Researcher: The target is a cytotoxic translational repressor of a toxin-antitoxin stability system, from the Patescibacteria group: MLLTKGTERSFKRLPKKNQEKTKKQFELLLANYRHPSLRARKMPGANYFEARIDIHYRFTFSLVRKGILVLTIGPHDEGLGKK

The starting binder is a 126-residue nanobody, numbered sequentially along its chain: EVQLLESGGGEVQPGGSLRLSCAASGFTFSEYTMSWYRQAPGKQREWVSTISSIDFAVYAESVKGRFTISRDNAKNTLYLQMSSLRAEDTAVYYCAASTRSIAGPGSSGPEDMDYWGQGTLVTVKP

A model of the two together, with the target as the first chain:
Amino acid sequence: MLLTKGTERSFKRLPKKNQEKTKKQFELLLANYRHPSLRARKMPGANYFEARIDIHYRFTFSLVRKGILVLTIGPHDEGLGKK
Amino acid sequence: EVQLLESGGGEVQPGGSLRLSCAASGFTFSEYTMSWYRQAPGKQREWVSTISSIDFAVYAESVKGRFTISRDNAKNTLYLQMSSLRAEDTAVYYCAASTRSIAGPGSSGPEDMDYWGQGTLVTVKP
């Protein structure tokens, strides 16, 4: 699993509670990206997935040759992967 | 100058425990992904465990549940707590650092590491 420096900064800005939830979701992601708790779905017309952290936060990722690349982390209503 | 200095290796009986340390200097430790690798005689260097700059840890399947990676950013030190040691764990253990935020076997090849330590020998007696 790969993170960018931008994604690392986004993680560090999360409330501490959400940081721990995100790490738990990353464990599930590495074991099985189709795990029900992730609610991962492929974005229409895109080469990436959106997955759930909780009701307020989600992240996006893509499947790459070296494994999984985490692209964005943030609040659900801020249009992750947009703008 | 970047330095990674491993310590804590030694001889141990099967089922025993050891704690390896890696003292780091010459770079901003908290921003680096830190890894342990090992190389047994006559084998290729293999990935053991990685802890990212966000404290996310991943393990090779062969050590999962027996080894724990951790870091202390205040002391610029990486650790590997090894328990339930087996003869197959006998190897030279290397500390490695990368600027890339990588985790897992596909993301943590030896060629992806920027810096290496000299290694510390762990011997699990038969």

What does the site look like?

Modeller: Nothing here is measured in a lab; the structures and the effects of mutations are all computed. The binder's CDR3 loop runs along the target's first strand, Met1 to Leu3, and reaches target Lys66 in a loop. From CDR2, binder Ile54 and Phe56 rest against the target's helices, while binder Ser53 hydrogen-bonds to target Glu8.

Researcher: How does Y32A+D55G affect the favourability of binding?

Modeller: It is predicted to go down. Binder Tyr32 has no steady contact to begin with, and binder Asp55 only grazes target Lys23, yet the variant has no reliable placement on the target. Those sparse contacts don't explain the loss.

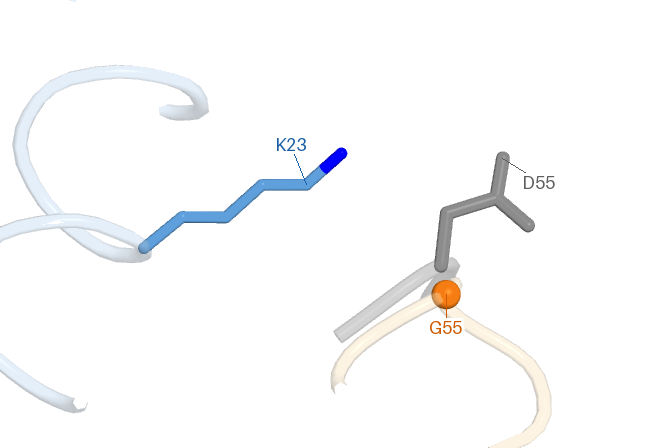
D55G beside target Lys23, with the old side chain gray, the new one orange and target residues blue. The close-ups each come from a single predicted structure, whose polar contacts are dashed; the discussion ignores those that don't recur across predictions.

Researcher: If the binder carried D55G+T99K, would it bind more strongly?

Modeller: No, it is predicted to weaken. Binder Thr99 starts with a backbone hydrogen bond to target Lys5, but the variant's pose is too uncertain to read. Glycine at 55 may loosen CDR2, though this pair doesn't separate the mutations.

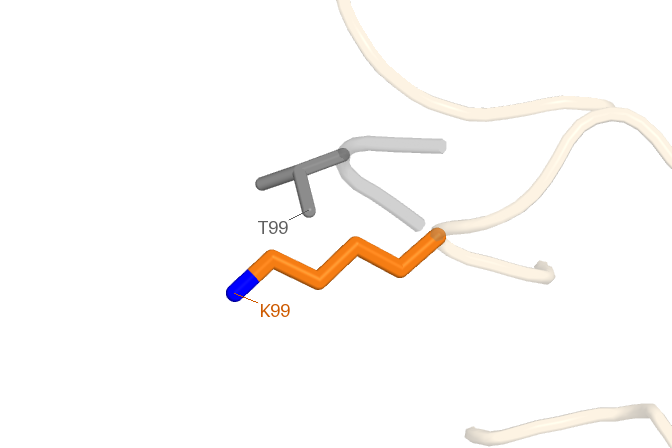
T99K, with no target residue near enough to draw.

Researcher: Sort D55G+T99K+G106D: stronger binder, weaker binder or no change.

Modeller: Weaker binder, by prediction. Binder Gly106 lies at the edge of target Lys66, where an aspartate could offer an opposite charge, but adding it to the previous pair still gives no dependable pose.

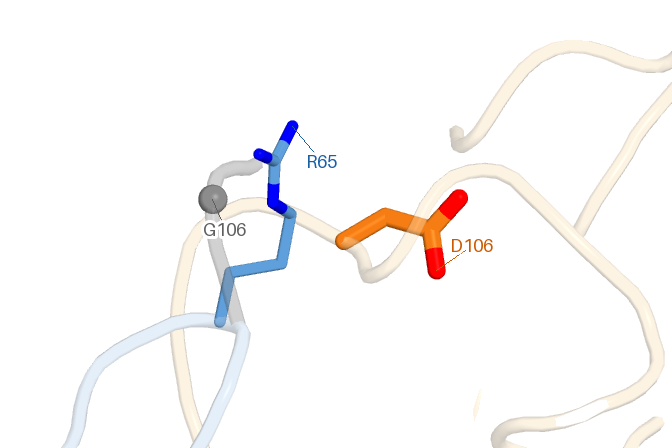
G106D with target Arg65, the old binder overlaid on the new pose.

Researcher: Say whether I54V+D55P+F56R raises binding.

Modeller: It doesn't; predicted binding falls, and the placement becomes unclear. In the running best, binder Ile54 lies against target Glu8 and Phe11, and binder Phe56 nestles among target Met1, Lys23, Phe26, Glu27 and Leu30. Arginine would put a charge on that partly greasy surface, valine shortens the reach and proline constrains the loop. Any of these could contribute.

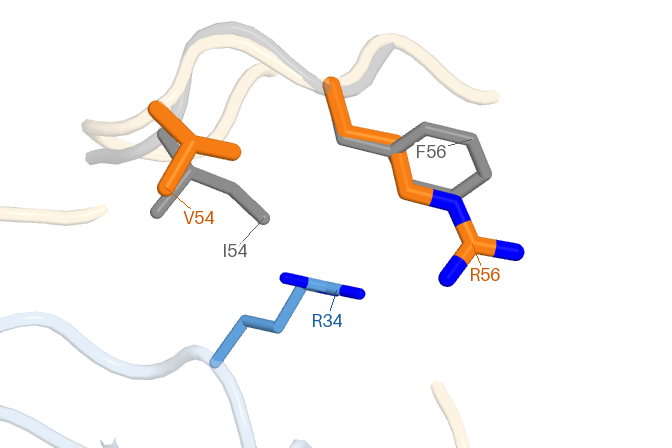
F56R and I54V with target Arg34, the old binder overlaid on the new pose.

Researcher: What happens to the favourability of binding with S53I+D55T+G104D?

Modeller: It drops in the prediction, with no trustworthy pose. Isoleucine lacks the hydroxyl that binder Ser53 offers target Glu8, which is a plausible cost. Binder Gly104 has no steady contact, but replacing it could restrict the bend of CDR3.

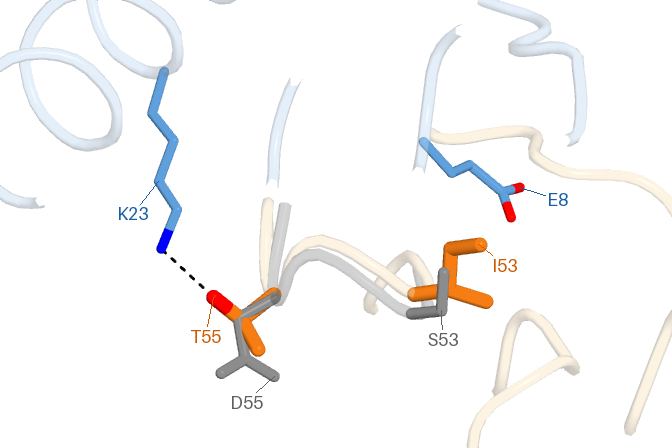
S53I and D55T with target Glu8 and Lys23.

Researcher: Would R100L+A103R+D112E make binding stronger?

Modeller: No, it is expected to weaken, and the pose is unresolved. Removing binder Arg100 might relieve repulsion from target Lys66. However, the variant also lengthens binder Asp112, that lysine's salt-bridge partner, and enlarges binder Ala103, whose backbone pairs with that of target Met1.

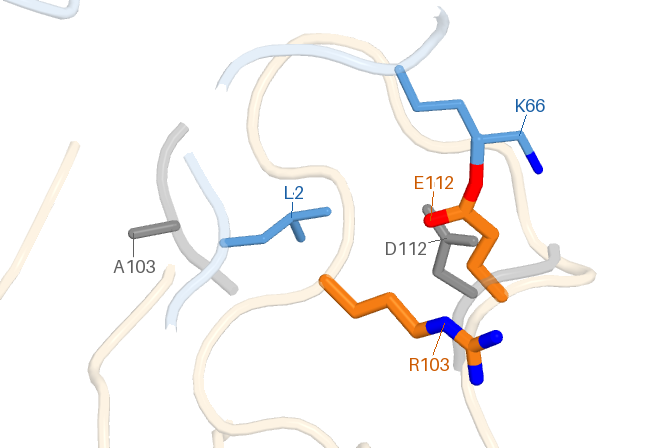
A103R and D112E with target Leu2 and Lys66, the old binder overlaid on the new pose.

Researcher: Is E31Q+S53T+I54N stronger, weaker or unchanged?

Modeller: Weaker, as modelled, with no settled placement. Binder Glu31 has a backbone hydrogen bond to target Lys5, which glutamine could in principle keep, and threonine preserves a hydroxyl at 53. Polar asparagine at 54 seems a poor partner for target Phe11, but its effect isn't isolated.

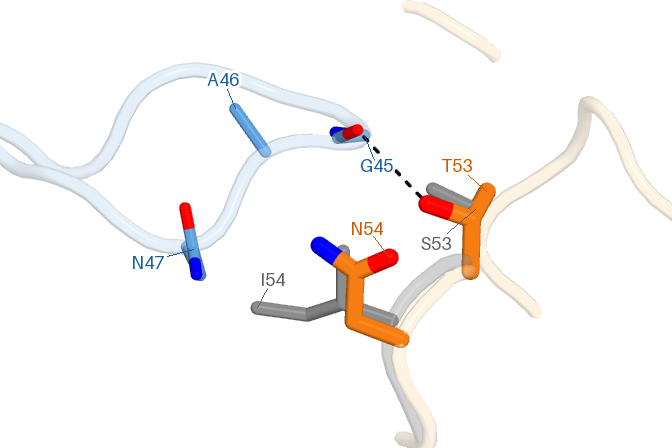
I54N and S53T with target Gly45, Ala46 and Asn47, the old binder overlaid on the new pose.

Researcher: Does I54W+V58W+S107M raise binding?

Modeller: It doesn't; it lowers predicted binding and leaves the pose in doubt. Binder Val58 only brushes target Leu30, but tryptophans there and at 54 may crowd the helices. Methionine also removes the hydroxyl of binder Ser107, which hydrogen-bonds to the backbone of target Met1 and Lys66.

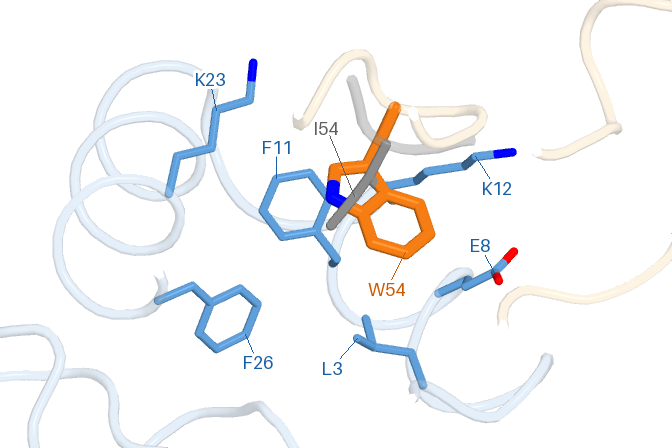
I54W with target Leu3, Glu8, Phe11, Lys12, Lys23 and Phe26.

Researcher: How is the favourability of binding affected by T99K+G106D?

Modeller: It is predicted to stay about the same, so the start remains the running best. Binder Lys99 keeps the backbone hydrogen bond to target Lys5, and binder Asp106 leans on target Lys66 without evident gain. Since this pair fares worse with D55G added, that glycine appears harmful in this setting.

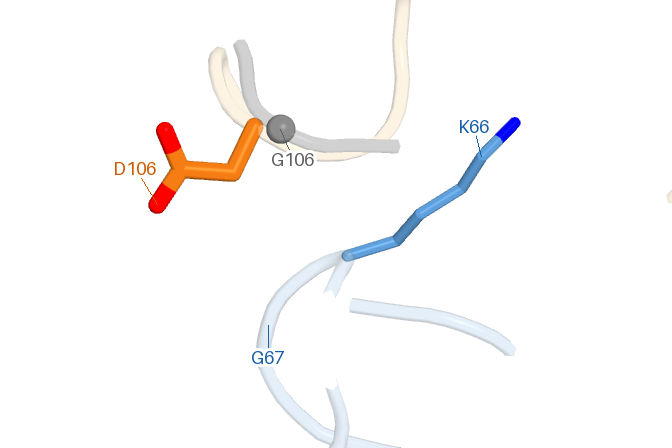
G106D with target Lys66 and Gly67.

Researcher: If the binder carried F56Y+R100Y+S107L, would it hold more tightly?

Modeller: No, the prediction is weaker binding and an unreliable pose. Tyrosine at 56 brings a hydroxyl that may be awkward to bury near target Phe26 and Leu30, and leucine cannot make binder Ser107's side-chain hydrogen bonds. Any relief from removing binder Arg100's charge is not enough.

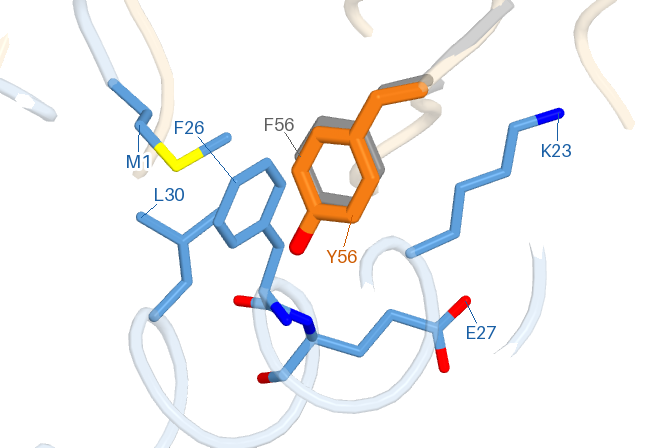
F56Y with target Met1, Lys23, Phe26, Glu27 and Leu30.

Researcher: Which bin takes S107R+D112N: stronger, weaker or no change?

Modeller: Weaker, by prediction, with no clear placement. Binder Ser107 and Asp112 both engage target Lys66, through its backbone and its charge respectively. Adding a positive charge while removing a negative one probably suits that lysine poorly.

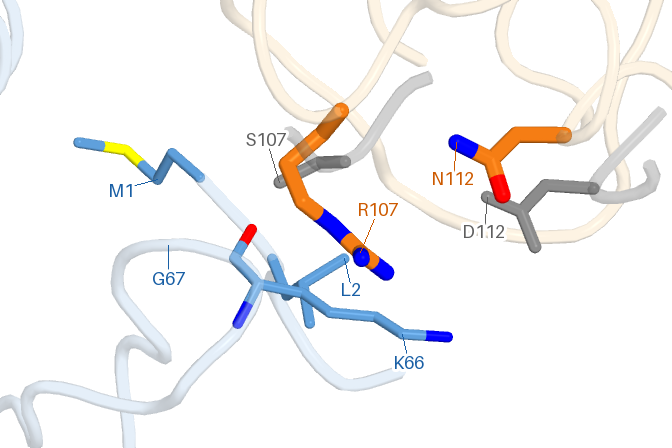
S107R and D112N with target Met1, Leu2, Lys66 and Gly67.

Researcher: Say whether G104K+G106R+D112A raises binding.

Modeller: It doesn't; computed binding declines and the new contacts are uncertain. Alanine cannot keep the salt bridge to target Lys66. Two binder glycines with little contact also become long, positive residues, which may repel that lysine or reshape CDR3.

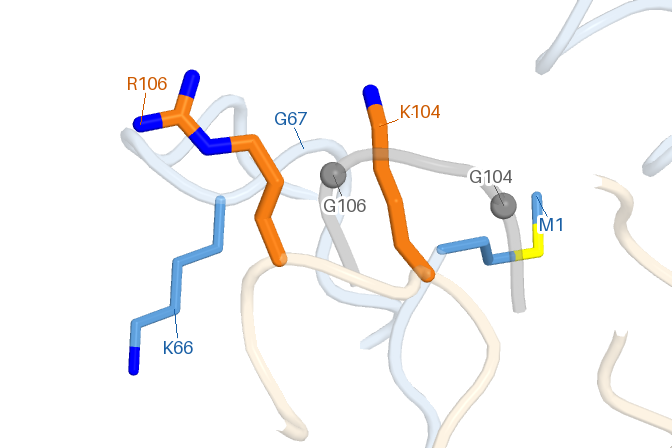
G104K and G106R with target Met1, Lys66 and Gly67.

Researcher: What does S53K+A103I+D112T do to the favourability of binding?

Modeller: It goes down in the model. Lysine at 53 might seem a match for target Glu8, but no credible pose supports that pairing. Threonine at 112 gives up the salt bridge, and branched isoleucine at 103 may disturb the backbone pairing with target Met1.

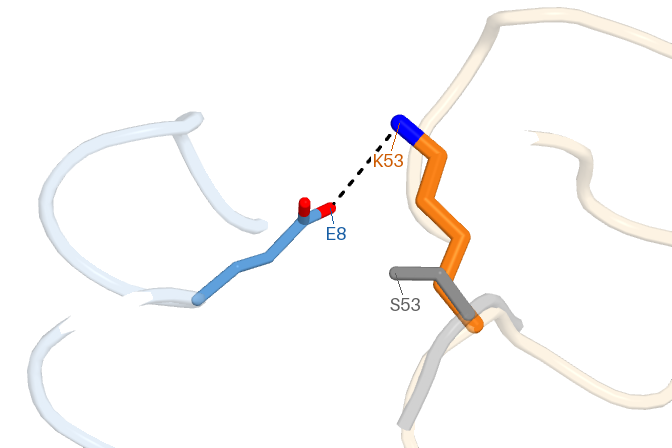
S53K with target Glu8.

Researcher: Would binding get stronger with S52L+D55G+G106D?

Modeller: Yes, it is predicted to get far stronger, and this becomes the running best. Binder Leu52 just reaches target Leu3, where serine has no steady contact. Binder Gly55 and Asp106 only skim target Lys23 and Lys66 respectively, while the unchanged binder Val58 now settles against target Leu30.

D55G+G106D fares worse when its companion is T99K, so leucine may be helping seat CDR2 on the hydrophobic surface. S52L never appears alone, however, and such modest contact changes don't fully explain so large a gain.

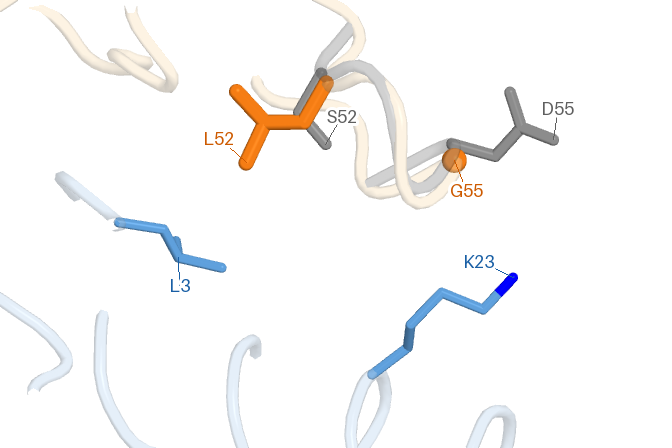
D55G and S52L with target Leu3 and Lys23.

Researcher: Sort G55K+V58T against that running best: stronger, weaker or no change.

Modeller: Stronger, as predicted, and both mutations carry forward. Binder Lys55 still only grazes target Lys23, and binder Thr58 touches target Leu30 more lightly than valine does. Elsewhere, binder Ser107 regains its hydrogen bond to the backbone of target Lys66. The benefit may be indirect, since the local contacts don't account for it.

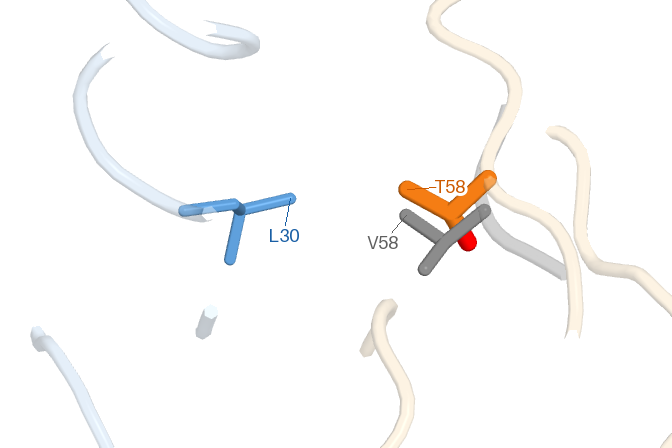
V58T with target Leu30.

Researcher: Does T99G+I102L+A103L raise binding?

Modeller: It doesn't; predicted binding falls sharply. The backbone hydrogen bonds at binder positions 99 and 103 survive, binder Leu102 rests on target Leu2 as isoleucine does, and binder Leu103 adds contact with target Met1. But binder Ser107 loses its bonds to target Met1 and Lys66, suggesting a shift in the loop that extra packing cannot repay.

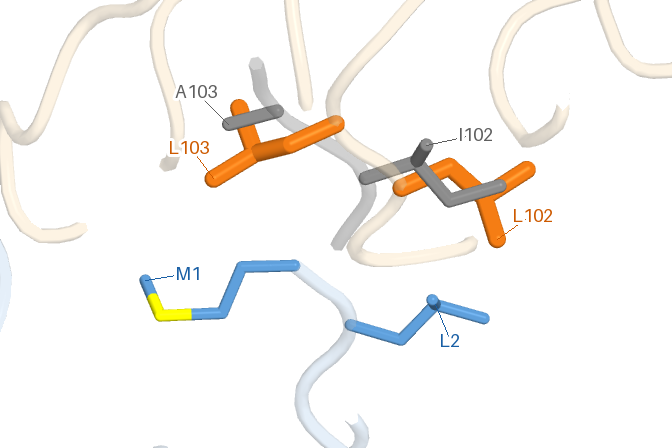
I102L and A103L with target Met1 and Leu2.

Researcher: How does K55D+A103L+S107T affect the favourability of binding?

Modeller: It is predicted to go down a long way. Binder Asp55 stays marginal to target Lys23, and binder Leu103 again presses against target Met1. Binder Thr107 touches target Lys66 without serine's hydrogen bonds, and binder Ser101 loses its packing against target Glu8. As in the previous variant, leucine at 103 coincides with lost bonds at 107, though no single mutation can be blamed.

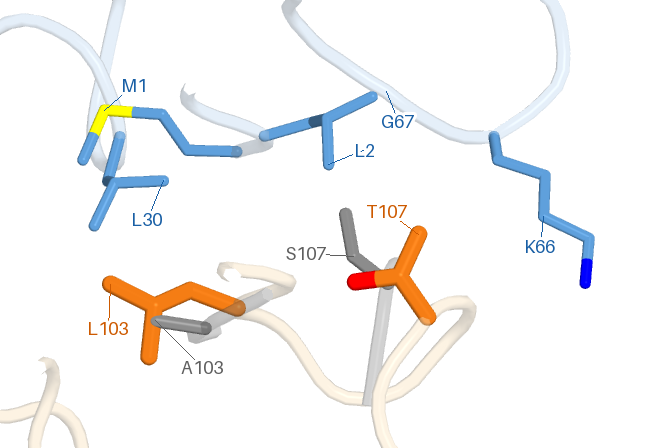
S107T and A103L with target Met1, Leu2, Leu30, Lys66 and Gly67.

Researcher: If the binder carried S53I+T58V, would binding strengthen?

Modeller: No, it is expected to weaken. Binder Ile53 lies against target Glu8 instead of hydrogen-bonding to it, and binder Glu31 loses its backbone bond to target Lys5. Binder Val58 restores packing with target Leu30, apparently too little to offset those polar losses.

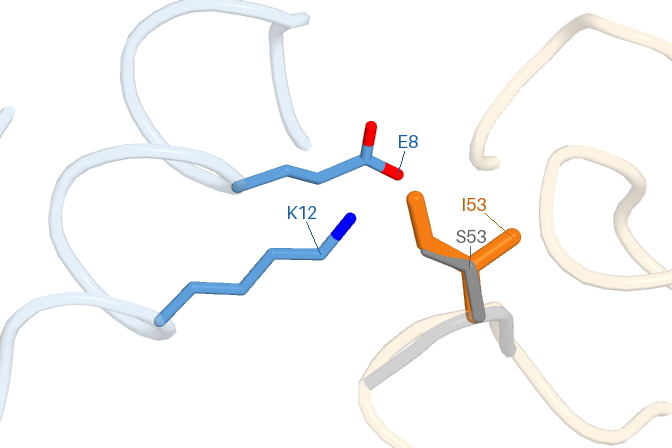
S53I with target Glu8 and Lys12.

Researcher: Which design comes out best overall?

Modeller: The one carrying S52L+D55K+V58T+G106D relative to the start. Its interface is confidently modelled, and it is predicted to bind far better than the starting nanobody: EVQLLESGGGEVQPGGSLRLSCAASGFTFSEYTMSWYRQAPGKQREWVSTILSIKFATYAESVKGRFTISRDNAKNTLYLQMSSLRAEDTAVYYCAASTRSIAGPDSSGPEDMDYWGQGTLVTVKP

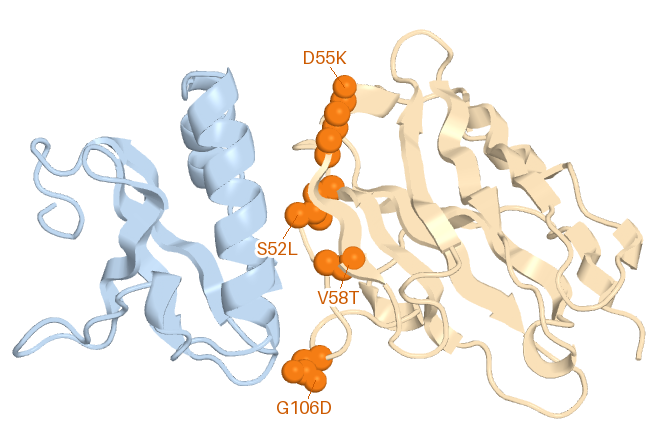
The whole final complex, with the target pale blue, the binder pale orange and side chains that differ from the start as orange spheres.

Researcher: What does this target want from a binder?

Modeller: The predictions favour a CDR3 that pairs with the target's first strand. Binder Ser101 and Ala103 bond backbone to backbone with target Leu3 and Met1, while hydrophobic binder Ile102 covers target Leu2. Small hydroxyl side chains suit the polar sites: binder Ser53 and Ser101 for target Glu8, and binder Ser107 for the backbone of target Met1 and Lys66. Binder Asp112 supplies that lysine's countercharge, and binder positions 31 and 99 hold target Lys5 through backbone hydrogen bonds.

On the helices, they favour hydrophobic binder Ile54 and Phe56. Around this core, binder Leu52, Lys55, Thr58 and Asp106 do best as a combination, despite light contacts.

Because every variant combines mutations, the warnings are inferences. The predictions argue against polar or oversized replacements at binder positions 54 and 56, bulk at 103, added positive charge near target Lys66, and giving up binder Ser53, Ser107 or Asp112.